The surface this antibody covers is mostly helical, with acidic side chains scattered among hydrophobic leucines, isoleucines and a phenylalanine. It belongs to a DUF1801 domain-containing protein from Bacteroidota.

Target sequence: MTTVEFLKSYDPKVQEICLHLREIARELLNDSEEILFAGWKNFSYGTADSRADKDLIIYIAPFEESINLGFYRGANLPDKKKLLKGTGKLLRHLKIKSMADYDISDIEQLIFEAKTKRQGTK

The binder is an antibody Fv, made of heavy and light variable domains.

Starting design: VH: QVQLQESGPGLVKPSETLSLTCTVSGFKVGYSNGHWVRQAPGKGLEWLGVIKQLGRTTYNTPFTSRLTISVDTSKNQFSLKLSSVTAADTAVYYCARQLLYALKHWGQGTLVTVSS VL: EIVLTQSPDFQSVTPKEKVTITCRASQSVDDDLHWYQQKPDQSPKLLIKHASDLESGIPSRFSGSGSGTDFTLTINSLEAEDAATYYCQQYIGGTLTFGQGTKLEIK

The two are predicted to dock like this:
């Protein structure tokens, strides 16, 4: 099953936002692999050894009317605008109902920081 | 695959309005920031402005009184209007798509000549 | 407004040489400094984003460094096709500016 096939069961707006976030992820994380976790209902970016959390960077998880953009080491990000949610040790996320909820540059910056400087704290 | 293409008249008379359209494929214009940049013959790059999500705009200071950037989401296009043009507005005009704080994707550019 | 000043304006270079182009910002831009290559009659092409992050498909002979106000684009072992004009760019605070450009020509 491909990521596009996985997304087809979701509302058209949710699909559209996921595909846009996917395009951003492929651009900014171009040295990472896309990994579909169909049982967990997300797709992630990291190494091909997809079960090792230390090698995973972000996930994109569609829901009925929203998307979570998750950060496996989100607690370690600067997050200067305090956009990230979550209470776990490391995992943080953004909930997206519309692309208007956030400035797209802020989303892109979080993904870029997750790749470049902040995976390194582990 | 993201692509941008400028279109519009290549010749505009002085004092009239320069009007260009950027047609976009590979993403929706409402999901990304679109820029206009120009380059006079033999000169450097000059940023004109940006249209962001939901149609918000920021213009480079010299152009704030003459420049309008707009979006048509139904056609997946964003557009430039520059009023009261002179010979100094003769340039190649580029549309570009922002990724992070850089201009990742560029159109091929279109030359607009302001002449009688 | 943040002014970006490139050096040199023009440089005549020999293939296989190491070439260095600088960009100085009038105030700190942290790592928000990006480099473009523009060949004659072509659109600018993004080479490096965020001071040092090489774009996919750009040859490894290109590299960038710096932070704050002083930035460098380096071409290790210049190739003939690297003859072009190079621009730096920043976008802090909602106003985007380019440097004036650096033209490289082959001797």
């Amino acid at each position: 099953m491909t990521t596009v096939e996985f997304l087809k069961s979701y509302d058209p707006k949710v699909q559209e936002i996921c595909l846009h976030l996917r395009e951003i992820a492929r651009e900014l994380l171009n040295d990472s692999e896309e990994i579909l976790f169909a049982g967990w209902k997300n797709f992630s970016y990291g190494t091909a050894d997809s079960r090792a959390d230390k090698d995973l960077i972000i996930y994109i998880a569609p829901f009925e009317e929203s998307i979570n953009l998750g950060f496996y080491r989100g607690a370690n990000l600067p997050d200067k605008k305090k956009l990230l949610k979550g209470t776990g040790k490391l995992l943080r996320h953004l909930k997206i109902k519309s692309m208007a909820d956030y400035d797209i540059s802020d989303i892109e910056q979080l993904i870029f920081e997750a790749k470049t400087k902040r995976q390194g704290t582990k | 695959q993201v692509q941008l293409q400028e279109s519009g008249p290549g010749l505009v008379k002085p004092s009239e309005t320069l009007s260009l359209t950027c047609t976009v494929s590979g993403f929706k214009v409402g999901y990304s920031n679109g820029h206009w940049v120009r380059q006079a013959p033999g000169k450097g790059l000059e940023w004109l402005g940006v249209i962001k999500q939901l149609g918000r705009t920021t213009y480079n200071t010299p152009f704030t009184s003459r420049l309008t950037i707009s979006v048509d989401t139904s056609k997946n296009q964003f557009s430039l209007k520059l009023s009261s043009v002179t010979a100094a507005d003769t340039a190649v005009y580029y549309c570009a798509r922002q990724l992070l704080y850089a201009l990742k994707h560029w159109g091929q550019g279109t030359l607009v000549t302001v002449s009688s | 407004e943040i002014v970006l000043t490139q050096s040199p304006d023009f440089q005549s270079v020999t293939p296989k040489e190491k070439v260095t182009i600088t960009c100085r910002a009038s105030q700190s831009v942290d790592d928000d400094l990006h480099w473009y290559q523009q060949k004659p009659d072509q659109s600018p092409k993004l080479l490096i984003k965020h001071a040092s992050d090489l774009e996919s498909g750009i040859p490894s002979r290109f590299s960038g460094s710096g932070s704050g106000t002083d930035f460098t684009l380096t071409i290790n072992s210049l190739e003939a096709e690297d003859a072009a004009t190079y621009y730096c760019q920043q976008y802090i605070g909602g106003t985007l500016t380019f440097g004036q450009g650096t033209k490289l020509e082959i001797k």

Nothing here is measured in a lab: the structures and the verdicts are all computer predictions. Residues are numbered sequentially along each chain, not by an antibody scheme, and binder positions are marked heavy or light. Each step makes one or more swaps in the working design, the best so far, and is judged against it.

Step 1. Is the binder improved by heavy L99Y/L100N/Y101F with light D53N? In CDR-H3, heavy L99 lies against target E27, L28 and E108, heavy L100 against target L28, E108 and F112, and heavy Y101 against target S105. Light D53, in CDR-L2, also meets target F112.

Result: It appears not; predicted binding is far worse. The variant cannot be placed reliably on the target, so its contacts are unknown. Polar asparagine may be a poor substitute for leucine on a hydrophobic patch, but no swap can be blamed alone.

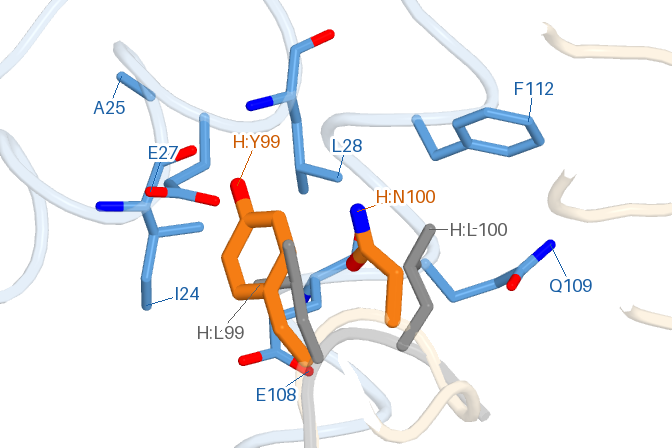
Heavy L99Y/L100N laid onto the earlier pose near target E27, L28, E108 and F112, with old side chains gray, new ones orange and target residues blue. These views use one predicted model apiece and draw its polar contacts as dashes; the text goes by what most predictions agree on, which may be fewer bonds.

Step 2. What is the consequence of heavy Y31H for binding? This CDR-H1 tyrosine hydrogen-bonds to target E16 and spreads over target I17, H20 and M99, with a backbone hydrogen bond to that histidine.

Result: Enhanced binding is predicted, and the swap joins the working design. Heavy H31 keeps the contacts with target H20 and hydrogen-bonds to target E23. Elsewhere, target D103 gains a hydrogen bond from heavy N33 and a salt bridge from heavy K52, while heavy K28 loses its salt bridge to target E16. The smaller polar ring may let the antibody settle into a more favorable position.

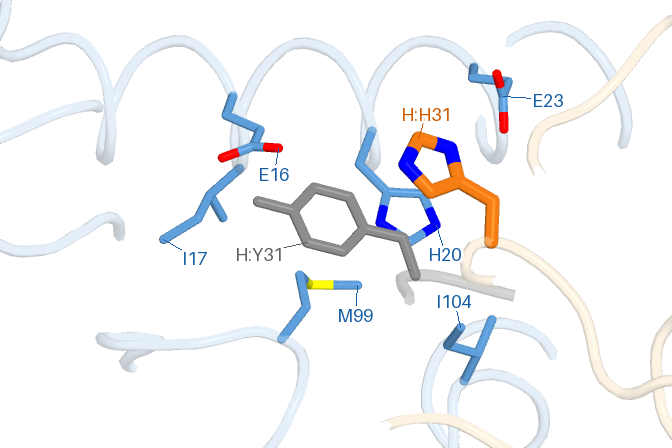
Heavy Y31H with target E16, I17, H20, E23 and M99.

Step 3. Is modelled binding diminished in the heavy H31A variant? The swap removes the ring that rests on target H20 and hydrogen-bonds to target E23.

Result: Yes, predicted binding is diminished. Alanine still touches target H20 and keeps the backbone hydrogen bond, but the link to target E23 is gone. That suggests the histidine offers more than compactness: its polar ring suits this acidic helix.

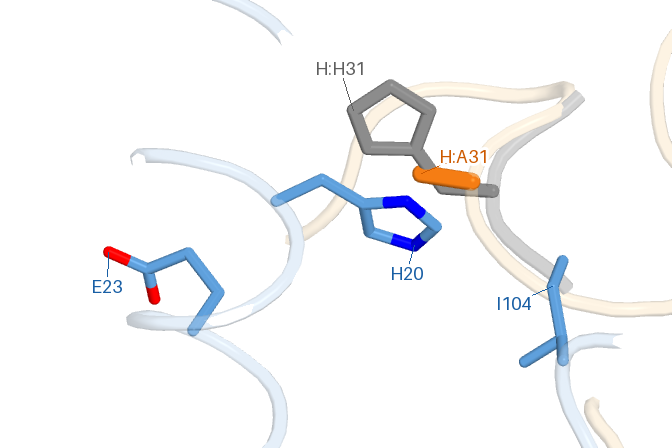
Heavy H31A with target H20, E23 and I104.

Step 4. Is heavy R56T/R97Y/L99I/L100F predicted to bind less well than the working design? Heavy R56, in CDR-H2, grazes target A100 and Y102. Heavy R97 forms a salt bridge with target E27, and the CDR-H3 leucines cover target E27, L28, E108 and F112.

Result: Yes, far less well in the prediction, with no trustworthy placement to inspect. Losing the salt bridge or crowding the site of heavy L100 could be responsible, but this step cannot separate the causes.

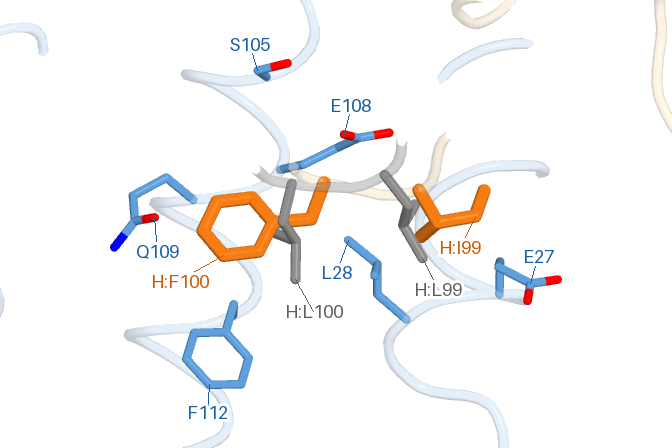
Heavy L99I/L100F with target E27, L28, E108 and F112.

Step 5. What does heavy G30P/R56L/Y101E with light D31S do to binding? Heavy Y101 rests on target S105 and Q109 and hydrogen-bonds to target D106. The others make glancing contact: heavy G30 with target I104, heavy R56 with target A100 and Y102, and light D31 with target K80.

Result: It greatly weakens predicted binding. None of the new residues holds a consistent contact, and the hydrogen bonds from heavy H31 to target E23 and heavy N33 to target D103 disappear. Glutamate may be repelled by target D106, though proline could also distort CDR-H1.

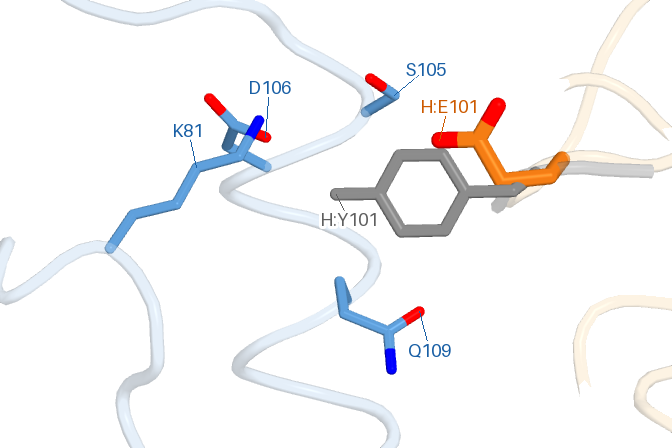
Heavy Y101E with target K81, S105, D106 and Q109.

Step 6. Is the binder improved by heavy S32W? This small CDR-H1 serine only brushes target I104.

Result: It appears not; computed binding worsens. Tryptophan hydrogen-bonds to target E23 and lies against target I24 and E27. However, heavy N33 loses its bond to target D103, and light D30 its salt bridge to target K80. The large double ring may win local contact by nudging the rest of the interface out of place.

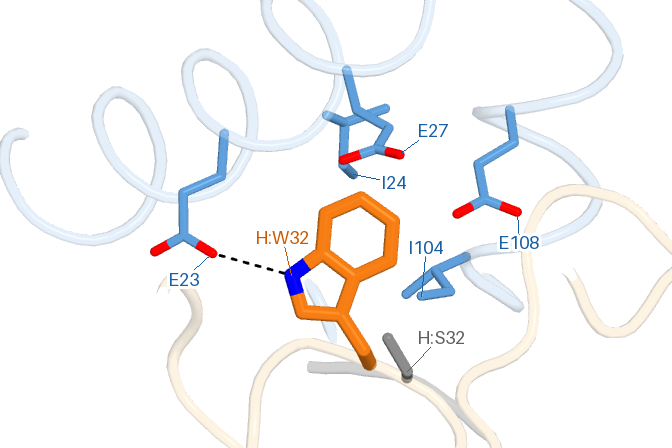
Heavy S32W with target E23, I24, E27 and I104.

Step 7. What is the binding consequence of heavy L100Y? The leucine nestles among target L28, E108 and F112, with backbone hydrogen bonds to target S105 and E108.

Result: Sharply reduced binding is predicted, and no dependable pose emerges. The site may be too snug for a longer ring with a polar tip. Because this swap acts alone, it makes the loss of heavy L100 a plausible contributor in steps 1 and 4 too.

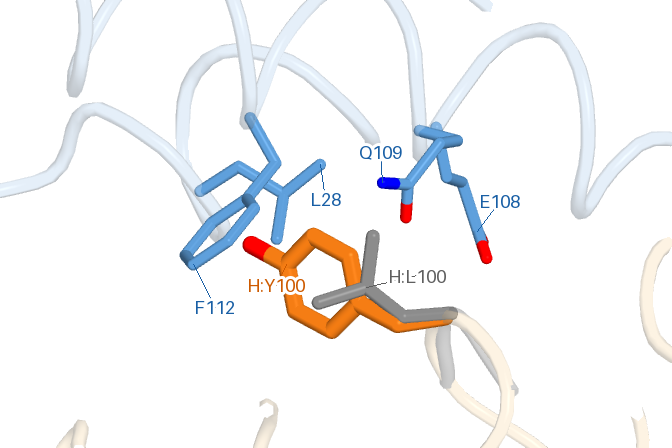
Heavy L100Y laid onto the earlier pose near target L28, E108, Q109 and F112.

Step 8. Is computed binding diminished in the heavy L54T variant? This CDR-H2 leucine leans on target A100.

Result: No; predicted binding is enhanced, and the swap is kept. Threonine still touches target A100. Neighboring heavy Q53 regains a hydrogen bond to the backbone of target I104, while heavy Q98 and L100 lose theirs to target S105. A smaller side chain may help CDR-H2 settle, although this trade of contacts does not clearly explain the gain.

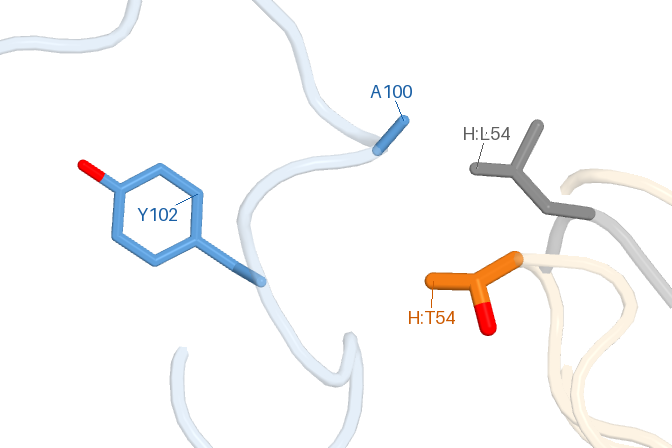
Heavy L54T with target A100 and Y102.

Step 9. Is heavy K52A expected to bind less well than the working design? The lysine, also in CDR-H2, lies along target D103 and forms a salt bridge with it.

Result: Yes, it is predicted to bind less well. Alanine makes no lasting contact, and heavy N33 also lets go of target D103. The bonds to target S105 return, but apparently cannot make up for leaving the aspartate without its positive partner.

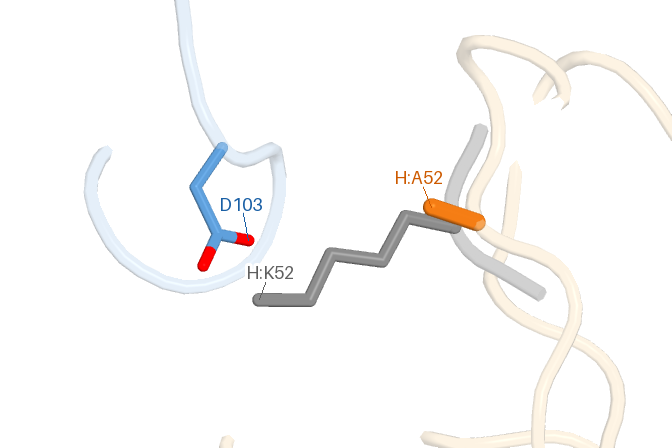
Heavy K52A with target D103.

Step 10. What does heavy S32F/R97H/Y101L with light D30W do to binding? Heavy S32 skims target I104, and heavy Y101 engages target S105, D106 and Q109. Heavy R97 and light D30, in CDR-L1, form salt bridges with target E27 and K80 respectively.

Result: It weakens modelled binding severely. The new phenylalanine and tryptophan find no stable partner, while histidine and leucine only graze the target. Both salt bridges vanish, as does the one from heavy K52 to target D103. New contacts from heavy F27 and K28 hint at a shifted pose. Lost charge pairing probably matters, though no swap is isolated.

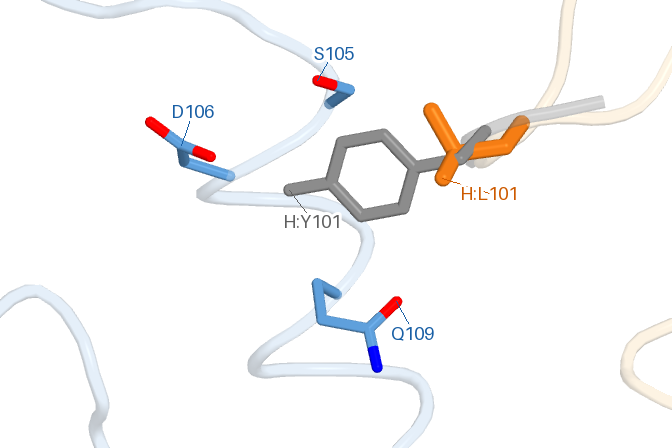
Heavy Y101L with target S105, D106 and Q109.

Step 11. Is the binder improved by heavy S32Y/Q53N/L99F with light Y91L? Heavy S32 has only its faint contact with target I104. Heavy Q53 hydrogen-bonds to the backbone of target M99, Y102 and I104, and heavy L99 covers target E27 and L28. Light Y91, in CDR-L3, has no regular target partner.

Result: It appears so; predicted binding improves, and all four swaps enter the working design. Heavy Y32 hydrogen-bonds to target E23 and sits against target I24 and I104, while heavy H31 switches its bond to target E16. Heavy N53 and F99 keep their predecessors' partners, and light L91 remains unengaged. Tyrosine's ring and hydroxyl seem suited to a partly greasy, partly acidic spot, but this step credits only the group.

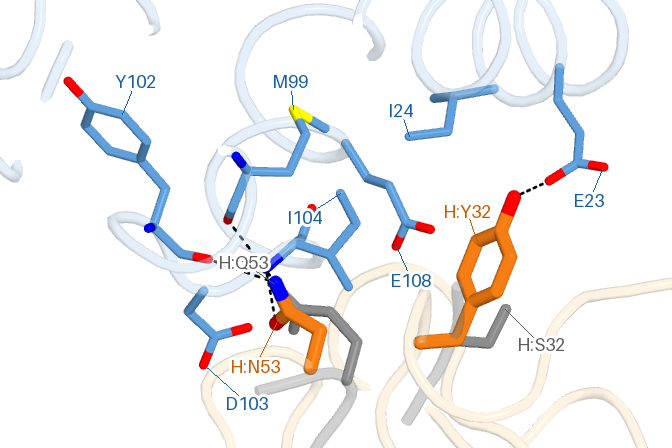
Heavy S32Y/Q53N with target E23, I24, M99, Y102 and I104.

Step 12. What is the consequence of heavy Y101F for binding? The tyrosine lies on target S105 and Q109 and hydrogen-bonds to target D106. The swap removes only its hydroxyl.

Result: Reduced binding is predicted. The ring keeps its partners, but the bond to target D106 is lost, and heavy Y32 and Q98 also shed contacts. The hydroxyl therefore seems valuable, which fits the other variants that replace this tyrosine.

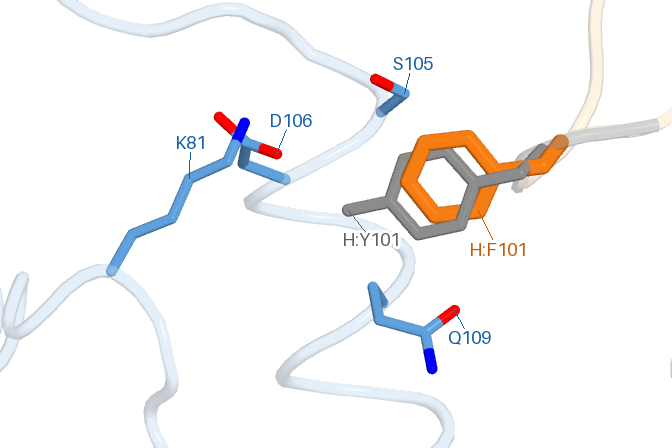
Heavy Y101F with target K81, S105, D106 and Q109.

Step 13. Is modelled binding diminished by heavy F99Y with light D53V/L91N/G93N? Heavy F99 covers target E27 and L28, and light D53 touches target F112. Light L91 and G93 make no persistent contact.

Result: No, predicted binding is undiminished, but it is no better, so the working design stays. Heavy Y99 and light V53 keep the same partners, and neither asparagine engages the target. These positions seem fairly tolerant.

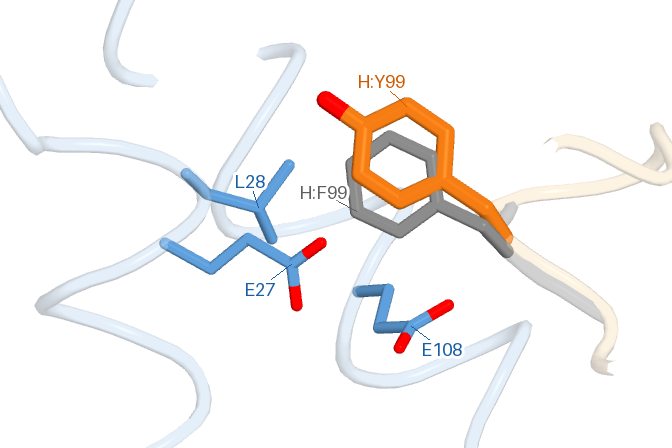
Heavy F99Y with target E27, L28 and E108.

Step 14. Is heavy N53V expected to bind less well than the working design? The asparagine touches target I104 and hydrogen-bonds to the backbone of target M99, Y102 and I104.

Result: Yes, less well by prediction. Valine still touches target I104, but the backbone bonds disappear, along with the bond from heavy N33 to target D103. Exposed backbone likely needs a polar partner, a role valine's side chain cannot fill.

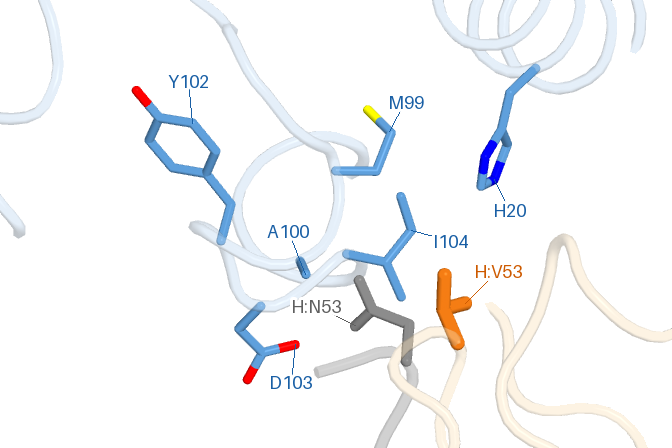
Heavy N53V with target M99, Y102, D103 and I104.

Step 15. What does heavy N53Q do to binding? This restores the original, longer amide where asparagine grips the backbone of target M99, Y102 and I104.

Result: It weakens predicted binding. Glutamine makes the same backbone bonds, but heavy N33 loses target D103, heavy Y32 loses target I104, and light D53 loses target F112. The extra length may hold the antibody slightly out of position. This reversal indicates that heavy Q53N contributes to the gain in step 11.

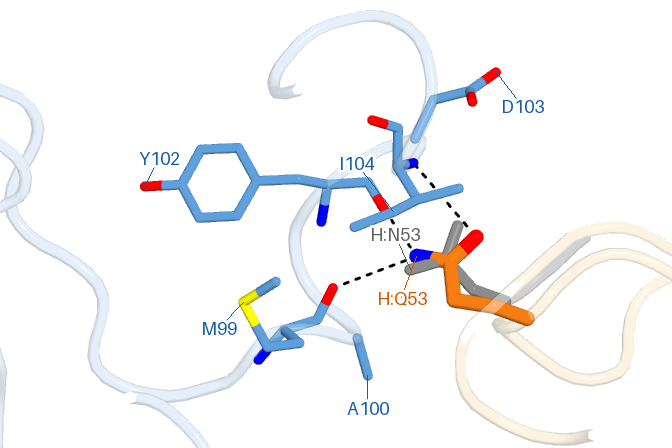
Heavy N53Q with target M99, A100, Y102, D103 and I104.

Step 16. Is the binder improved by light H50T? This CDR-L2 histidine hydrogen-bonds to target Q109 and rests against target F112.

Result: It appears not; predicted binding is about the same, and the histidine stays. Threonine keeps contact with target F112 but drops the hydrogen bond, which suggests that bond adds little.

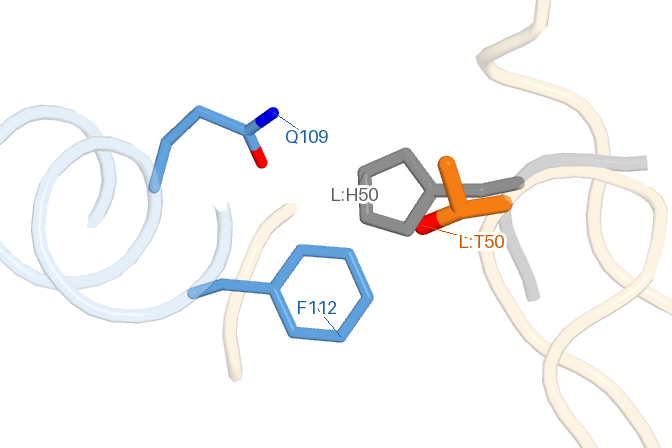
Light H50T with target Q109 and F112.

Step 17. What is the binding consequence of heavy F99Y with light D30E/D32M/D53V? Heavy F99 lies over target E27 and L28, light D30 pairs with target K80, and light D53 meets target F112. Light D32 has no settled contact.

Result: Essentially unaltered binding is predicted, and the swaps are not kept. Light E30 preserves the salt bridge, light M32 just reaches target Q109, and heavy Y99 and light V53 behave as in step 13. Retaining the charge pair and most of the packing probably explains the tie.

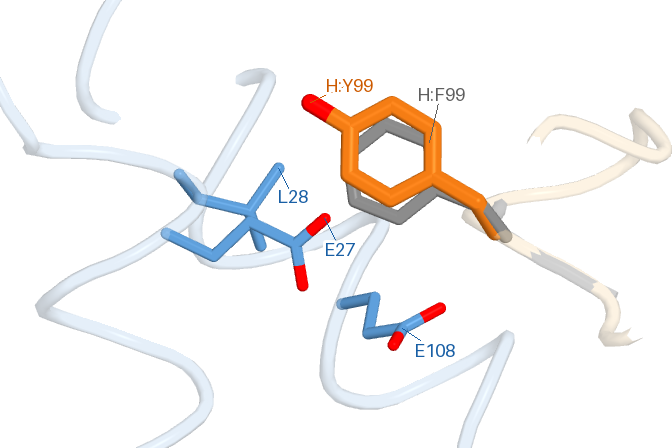
Heavy F99Y beside target E27, L28 and E108.

The best design overall is the one from step 11, carrying heavy Y31H/S32Y/Q53N/L54T/L99F and light Y91L. It is predicted to bind far better than the start, and its interface is modelled with confidence.

Final design: VH: QVQLQESGPGLVKPSETLSLTCTVSGFKVGHYNGHWVRQAPGKGLEWLGVIKNTGRTTYNTPFTSRLTISVDTSKNQFSLKLSSVTAADTAVYYCARQFLYALKHWGQGTLVTVSS VL: EIVLTQSPDFQSVTPKEKVTITCRASQSVDDDLHWYQQKPDQSPKLLIKHASDLESGIPSRFSGSGSGTDFTLTINSLEAEDAATYYCQQLIGGTLTFGQGTKLEIK

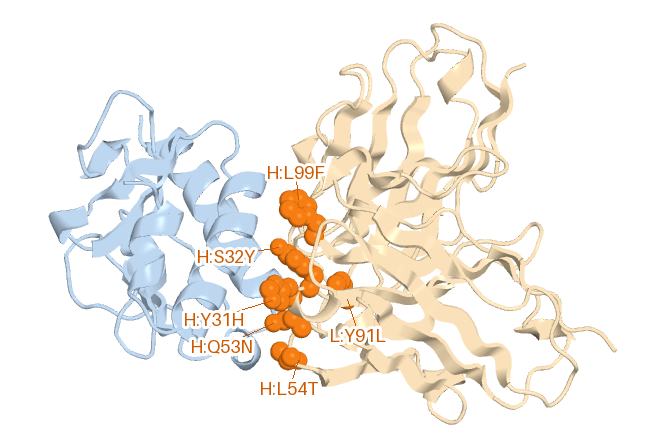
The whole final complex, with the target pale blue, the binder pale orange and side chains that differ from the start as orange spheres.

So what does this target want? The predictions favor an interface led by the heavy chain. In CDR-H3, they favor leucine at heavy 100 against target L28, E108 and F112, and tyrosine at heavy 101 with its hydroxyl reaching target D106. In CDR-H2, they favor a positive charge at heavy 52 for target D103, a short amide at heavy 53 for the target's backbone, and threonine over leucine at heavy 54.

In CDR-H1, histidine is preferred at heavy 31. Tyrosine at heavy 32 fits between target E23, I24 and I104, although it is never tested alone. Likewise, heavy R97, which joins heavy K104 in pairing with target E27, is changed only in groups. The bond from heavy N33 to target D103 is worth watching, since many variants with weaker predicted binding lose it.

There is more freedom at heavy 99, which accepts phenylalanine or tyrosine, and at light 50, 53 and 91, while light 30 takes either acidic residue. The predictions argue against replacing heavy L100, removing the hydroxyl of heavy Y101, trimming heavy H31 or K52 to alanine, putting tryptophan at heavy 32, or making heavy N53 longer or nonpolar.